# Substitutions in a minibinder against the ribonuclease P protein

The target is the ribonuclease P protein component from Deinococci: MTRLQGKLSFGRVRQGCSVRGRLVSLRWVENELGAARVGIIVSRRVGQAVVRNRVRRRLREIVRQVPLPPRDLLLIASPAAAEADFWILWKDVRQLLGQVG

The starting binder has 88 residues: MSIREKVDEFMKNTKLEGFSAEAKVAIKEIYASLLEKYPDYDVEVNVHLENPNDGNDFRIAYTFWRKGEDDDGDDFDDLSDEEIEELQ

Predicted starting complex, target first:
Amino acid sequence: MTRLQGKLSFGRVRQGCSVRGRLVSLRWVENELGAARVGIIVSRRVGQAVVRNRVRRRLREIVRQVPLPPRDLLLIASPAAAEADFWILWKDVRQLLGQVG
Amino acid sequence: MSIREKVDEFMKNTKLEGFSAEAKVAIKEIYASLLEKYPDYDVEVNVHLENPNDGNDFRIAYTFWRKGEDDDGDDFDDLSDEEIEELQ
């Protein structure tokens, strides 16, 4: 898996399919790469920089360990993610990814 | 805070119910070793039983970053709050 980057990739995924969870929202779109590309955004409402950095690190670790569908994927953390248990966040992300076509 | 104090705090605050004695030792030693071997880094370790009936069957996850270094940041960091809300 690689990082999802660039204005064109963002534009495609922004208009793609949307899946909402309590802790994280997911947008996704097909790609022609046969592999996942993942972008992560942590809302400023989540907290101060230290809190957002921790949430971002946790999400990157989860994405590194779980199976990923071969799509362009964008994860957006909500404020509830700041206080979530790591394994609850893990389960929420896995459930979102399981909904990707 | 010393490595021993960090390890003691980690073991106190981590939910280890159901883990075998051997697993608890291994988890403690892994955490201590990371701190000793990589003094320029911080680490957060999370553990979870994969099988509640087998205290040796667990998953370990950790994030590992250089002390004083900013993280990678958002992958699309030029978005307004309104744009982020529209994604959700």

The site has two parts. The binder's two strands lie against target helices, covering an aromatic patch (F86, W87, W90) and the polar residues R57, E61 and Q65. The binder's acidic loop and last helix follow an arginine-rich surface that includes target R3, R14, R44 and R56.

All structures and outcomes here reflect a prediction model's view of the interface, not laboratory measurements. Each step is compared with the parent, the best design up to that point.

## 1. F76Y and E83V

Together these substitutions leave the prediction about level, and neither is kept. In the binder's loop, Y76 retains the phenylalanine's contacts, including target L4, F10 and I41, and adds hydrogen bonds to the target backbone at G6 and F10. Binder position 83 only grazes the target either way. Hydrogen bonds to target Q65 and R44 disappear, perhaps offsetting the new ones.

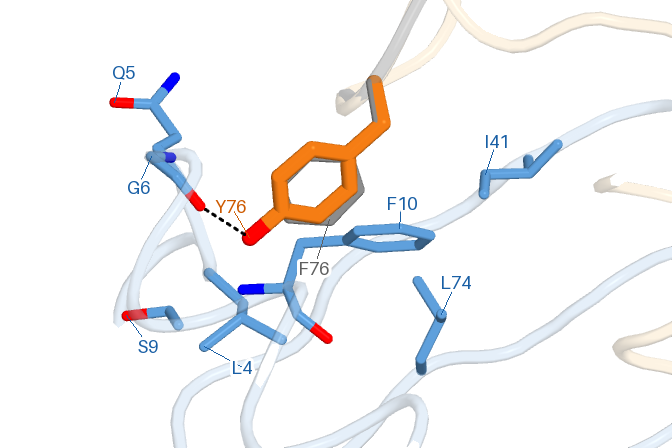
F76Y, with the old side chain gray, the new one orange and target residues, including L4, G6 and F10, blue. Here and below, any dashes link polar atoms that lie close in one sampled model; the description keeps to bonds found in a majority of the models.

## 2. G73F

G73F makes no appreciable predicted difference, so the parent stays. The loop glycine's backbone hydrogen bond to target R60 is lost, and the ring only brushes target N53 and R56, apparently finding no pocket.

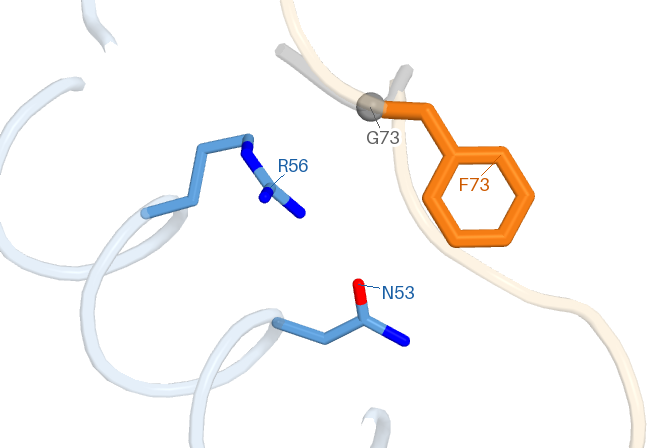
G73F beside target N53 and R56.

## 3. T63D and L87W

This pair is a predicted loss and is dropped. In the parent, T63 on the second strand rests against target R57 and E61, while L87 in the last helix meets target F10, R14 and I76. The variant cannot be placed reliably. Aspartate might repel target E61, or tryptophan might be too large, but the effects cannot be separated.

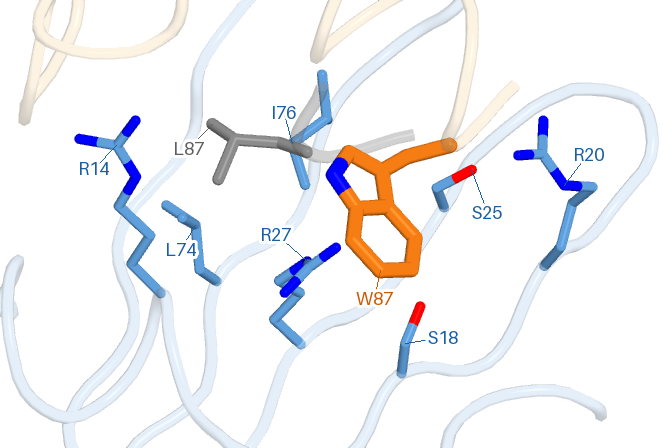
L87W overlaid on the parent's pose, near target R14, R27 and I76.

## 4. K37E and V47I

The result is a predicted gain, and both substitutions enter the parent. Position 37, in the binder's second helix, has no lasting target contact before or after. On the first strand, I47 keeps valine's backbone hydrogen bond to target W87. A new bond links the backbone of binder Y62 to target E61, but the contacts do not reveal which substitution helps.

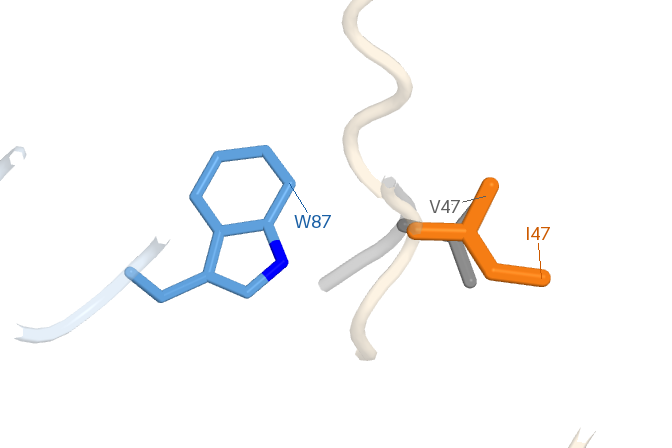
V47I beside target W87.

## 5. N46Y

N46Y brings a predicted gain and is carried forward. The first-strand asparagine already lies against target F86 and W87; tyrosine keeps both and also reaches target R58. A broad ring plausibly suits this mix of aromatic and arginine side chains. The gain comes despite losing the salt bridge from binder E44 to target R58 and the recently formed bond to target E61, while binder D70 picks up a salt bridge to target R57.

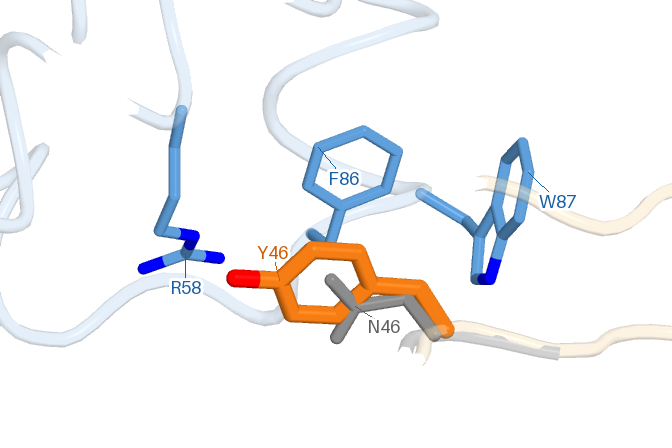
N46Y with target R58, F86 and W87.

## 6. Y62K

Lysine here yields a predicted gain and joins the parent. Where the second-strand tyrosine only skims target E61, K62 hydrogen-bonds to it through its backbone. Binder R59 and the I60 backbone also gain bonds to target Q65, and binder A61 meets target E61. The strand seems to seat better overall, which may outweigh placing a positive charge near target R64.

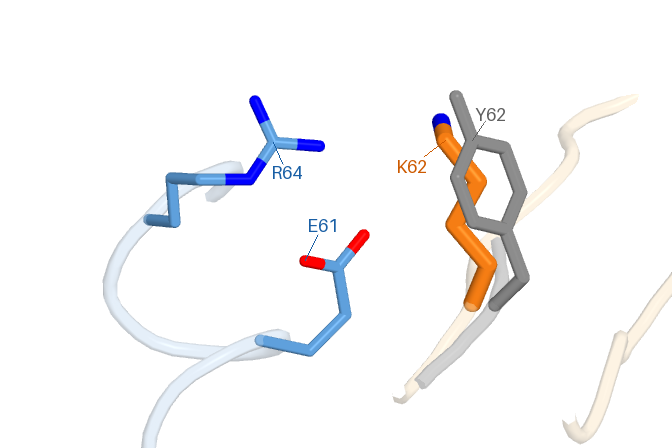
Y62K with target E61 and R64.

## 7. D8E

The prediction is essentially unchanged by D8E, which is not kept. Neither acid engages the target from this position in the binder's first helix.

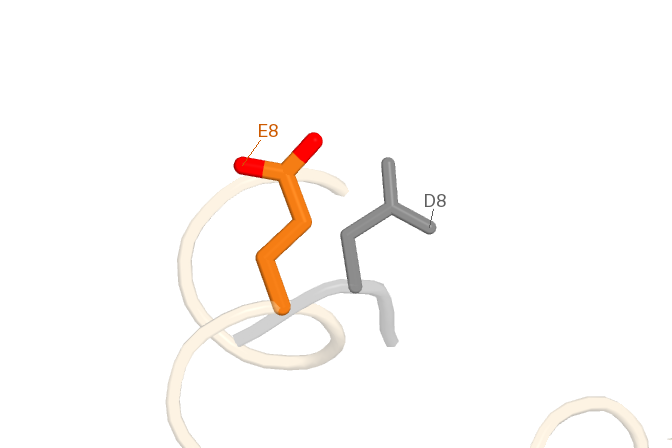
D8E, with no target residue close enough to draw.

## 8. D75W and Q88T

These substitutions give a predicted loss, and the parent stands. In the loop, W75 keeps the backbone pairing with target I40 and adds contacts with target M1, V38 and R60, but gives up aspartate's salt bridge to target R3 and its side-chain bond to the I40 backbone. At the binder's end, T88 still touches target I76 but loses hydrogen bonds to target R20 and A77. Lost polar contacts at either position could be responsible.

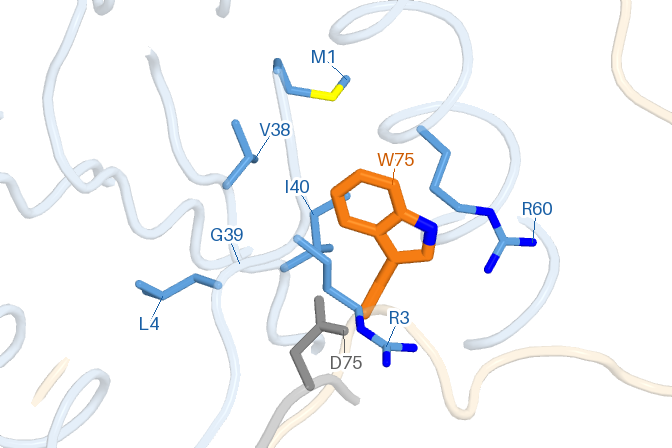
D75W among target M1, R3, V38, I40 and R60.

## 9. D70E

D70E is neutral in the prediction and is set aside. The loop aspartate makes only glancing contact with target N53, and the longer glutamate finds no consistent partner.

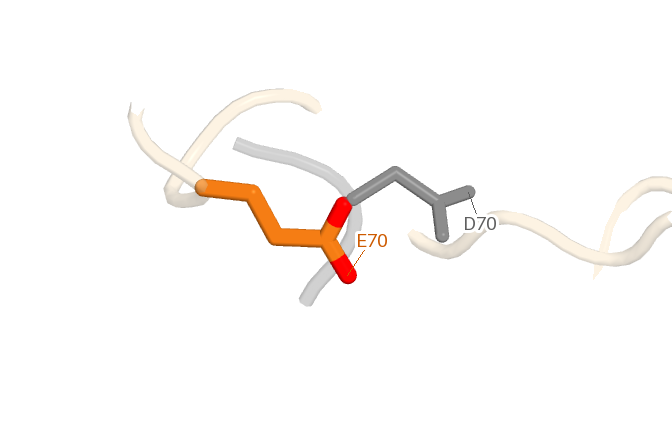
D70E, with the parent overlaid on the new pose and no target residue in drawing range.

## 10. D71N

Removing this charge produces neither a predicted gain nor a loss, so D71 stays. Both loop residues sit at the fringe of target N53. Neighboring binder D70 gains bonds to target N53 and R57, without evident benefit.

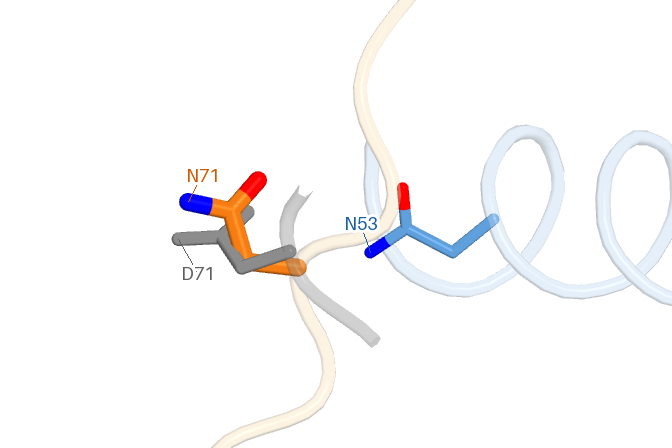
D71N beside target N53.

## 11. F64V

With F64V the prediction holds steady, and the parent is retained. Although on the second strand, either side chain scarcely reaches target R57, suggesting that the ring contributes little to the interface.

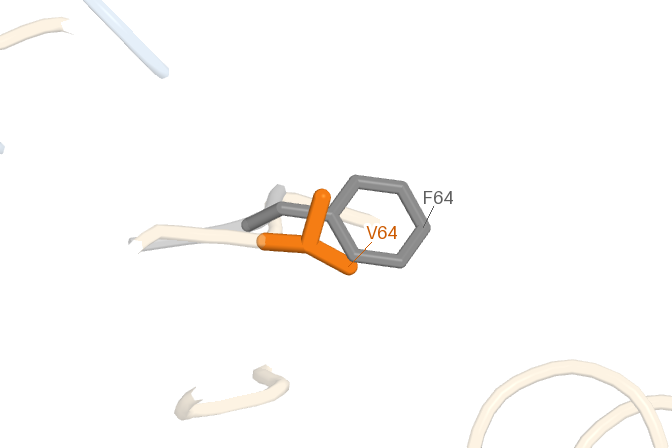
F64V, with no target residue near enough to show.

## 12. K62F

A large predicted loss follows K62F, and it is discarded. The parent's K62 bonds through its backbone to target E61, whereas the variant has no dependable placement. Ring size alone is an unlikely cause, since earlier designs accommodate tyrosine here. The position may need a polar tip, which lysine and tyrosine share.

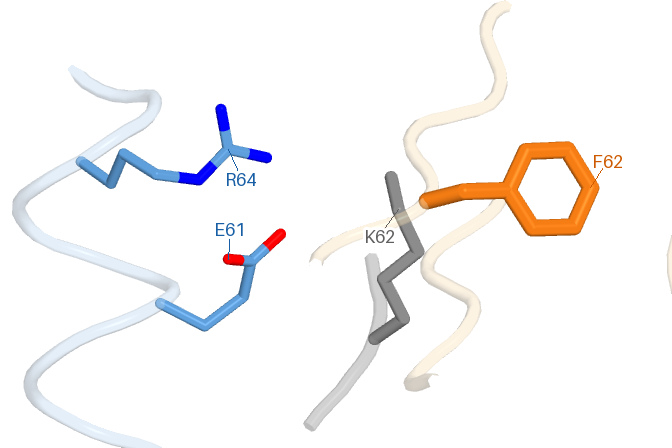
K62F overlaid on the parent's pose, with target E61 and R64.

## 13. W65E

W65E causes a large predicted loss and is rejected. The second-strand tryptophan lies against target R57; with glutamate, the model cannot settle on a binding arrangement. An acid might seem a natural partner for arginine, but the broad ring probably provides packing or a cation–π interaction that charge cannot replace.

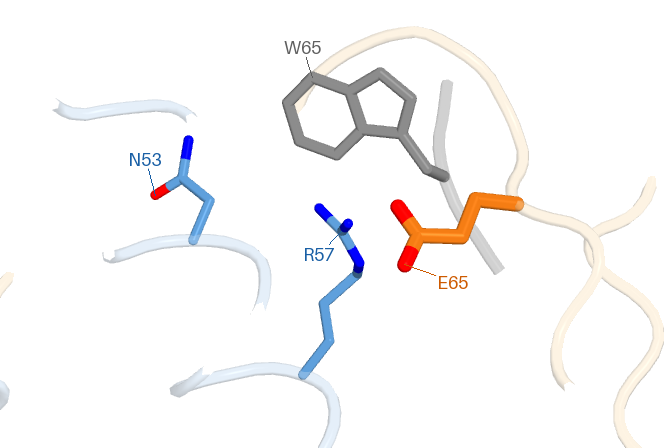
W65E overlaid on the parent's pose, with target N53 and R57.

## 14. S2T and E36K

The pair comes out about even with the parent and is not adopted. Neither position, near the binder's N-terminus or in its second helix, holds a target contact. A backbone hydrogen bond to target R56 simply shifts from binder G73 to D72.

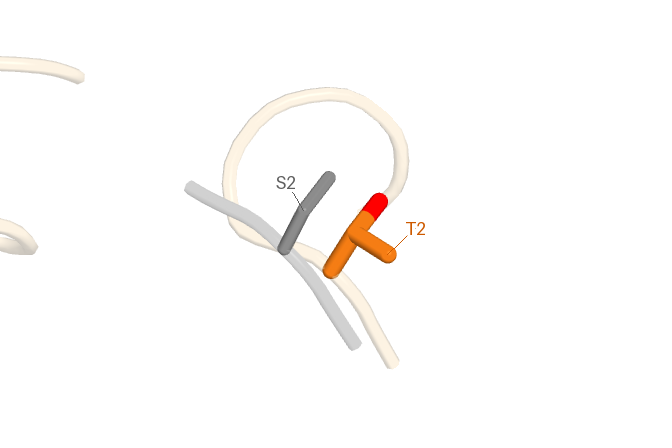
S2T, with no target residue within drawing distance.

## 15. I60Q

The predicted loss from I60Q is large, so isoleucine remains. Binder I60 bonds to target Q65 through its backbone, which glutamine could also do, yet the variant's placement is uncertain. The contacts do not explain this; the hydrophobic side chain may support the binder's own fold.

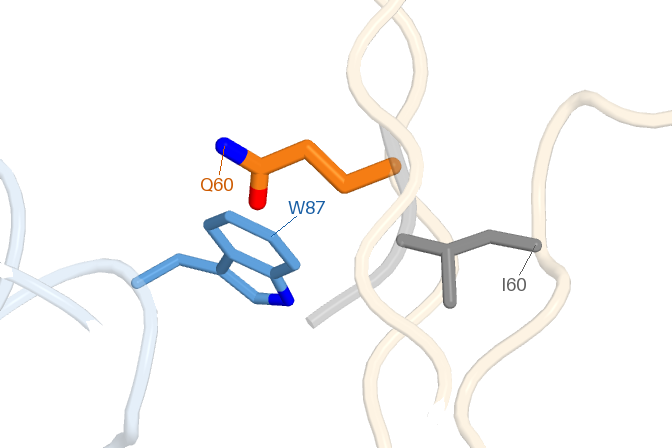
I60Q overlaid on the parent's pose, with target W87.

## 16. S33K and N56D

No clear predicted change results, and both are left behind. These positions, in the binder's second helix and a loop, make no sustained target contact in either form.

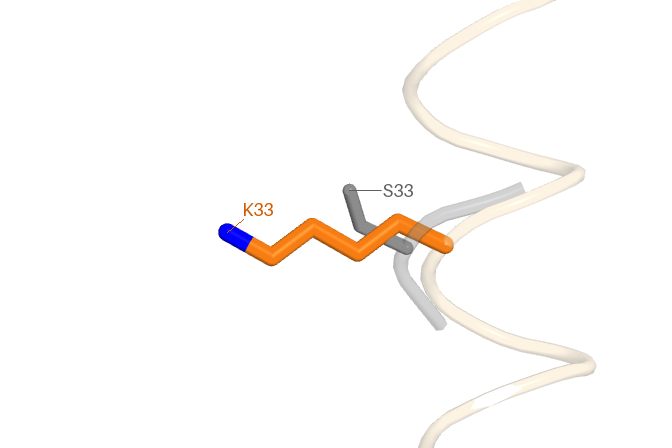
S33K, with no target residue close enough to appear.

## 17. R59K

R59K registers as a predicted loss and is not kept. On the second strand, lysine still lies against target W87 and W90, but it loses arginine's hydrogen bond to target Q65 and sits near the positive target R94. The backbone bond from binder K62 to target E61 also goes. Arginine's flat, hydrogen-bonding head seems to matter beyond its charge.

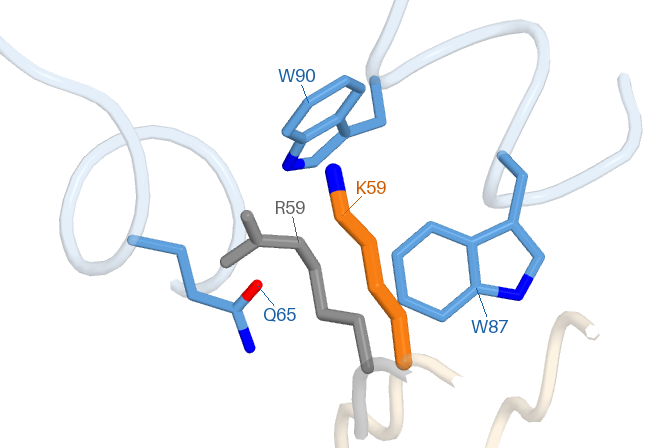
R59K with target Q65, W87 and W90.

## 18. A61N

This substitution leads to a large predicted loss, leaving the parent in place. Binder A61 nestles against target E61, F86 and W87. Asparagine adds a hydrogen bond to target E61 and trades W87 for W90, but binder R59, I60 and K62 lose their bonds to target Q65 and E61. The larger, polar side chain probably pushes the strand out of position.

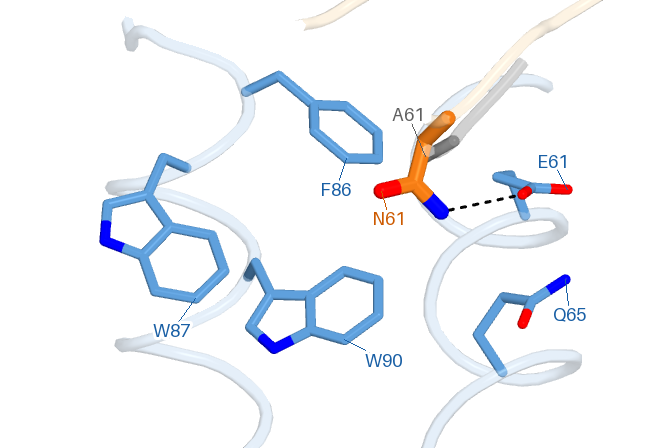
A61N among target E61, Q65, F86, W87 and W90.

## The resulting design

The best design carries K37E, V47I, N46Y and Y62K, a large predicted gain over the start, with a confidently modelled interface.

Its sequence is: MSIREKVDEFMKNTKLEGFSAEAKVAIKEIYASLLEEYPDYDVEVYIHLENPNDGNDFRIAKTFWRKGEDDDGDDFDDLSDEEIEELQ

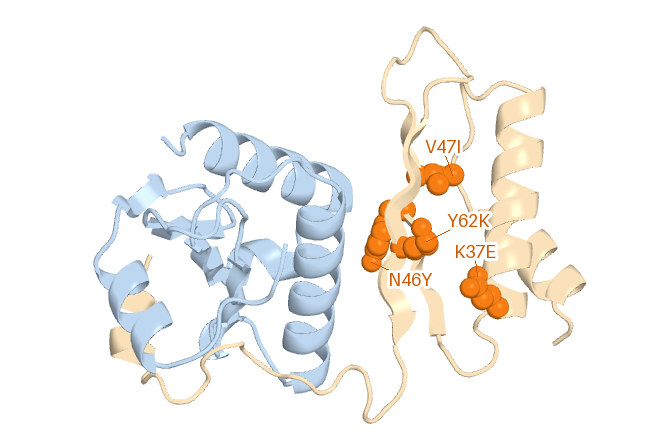
The whole final complex, with the target pale blue, the binder pale orange and the substituted side chains as orange spheres.

## What this target wants

The predictions favor strands seated closely against the target's aromatic patch and its E61 and Q65. On the binder, that means tyrosine at 46 to span target R58, F86 and W87, arginine at 59, a small alanine at 61 and tryptophan at 65 against target R57. Hydrophobic isoleucine is preferred at binder position 60 and lysine at 62, although both bond to the target through their backbones.

Along the basic surface, the favored design keeps acidic D72, D74 and D75 facing target R3 and R56. It also keeps binder T63, L87 and Q88, though the evidence for these and for D75 comes only from paired substitutions.

The predictions argue against a larger polar residue at binder position 61, phenylalanine at 62, glutamine at 60, lysine at 59 and an acid in place of the ring at 65. Substitutions at the fringe of the interface or away from it mostly make little predicted difference.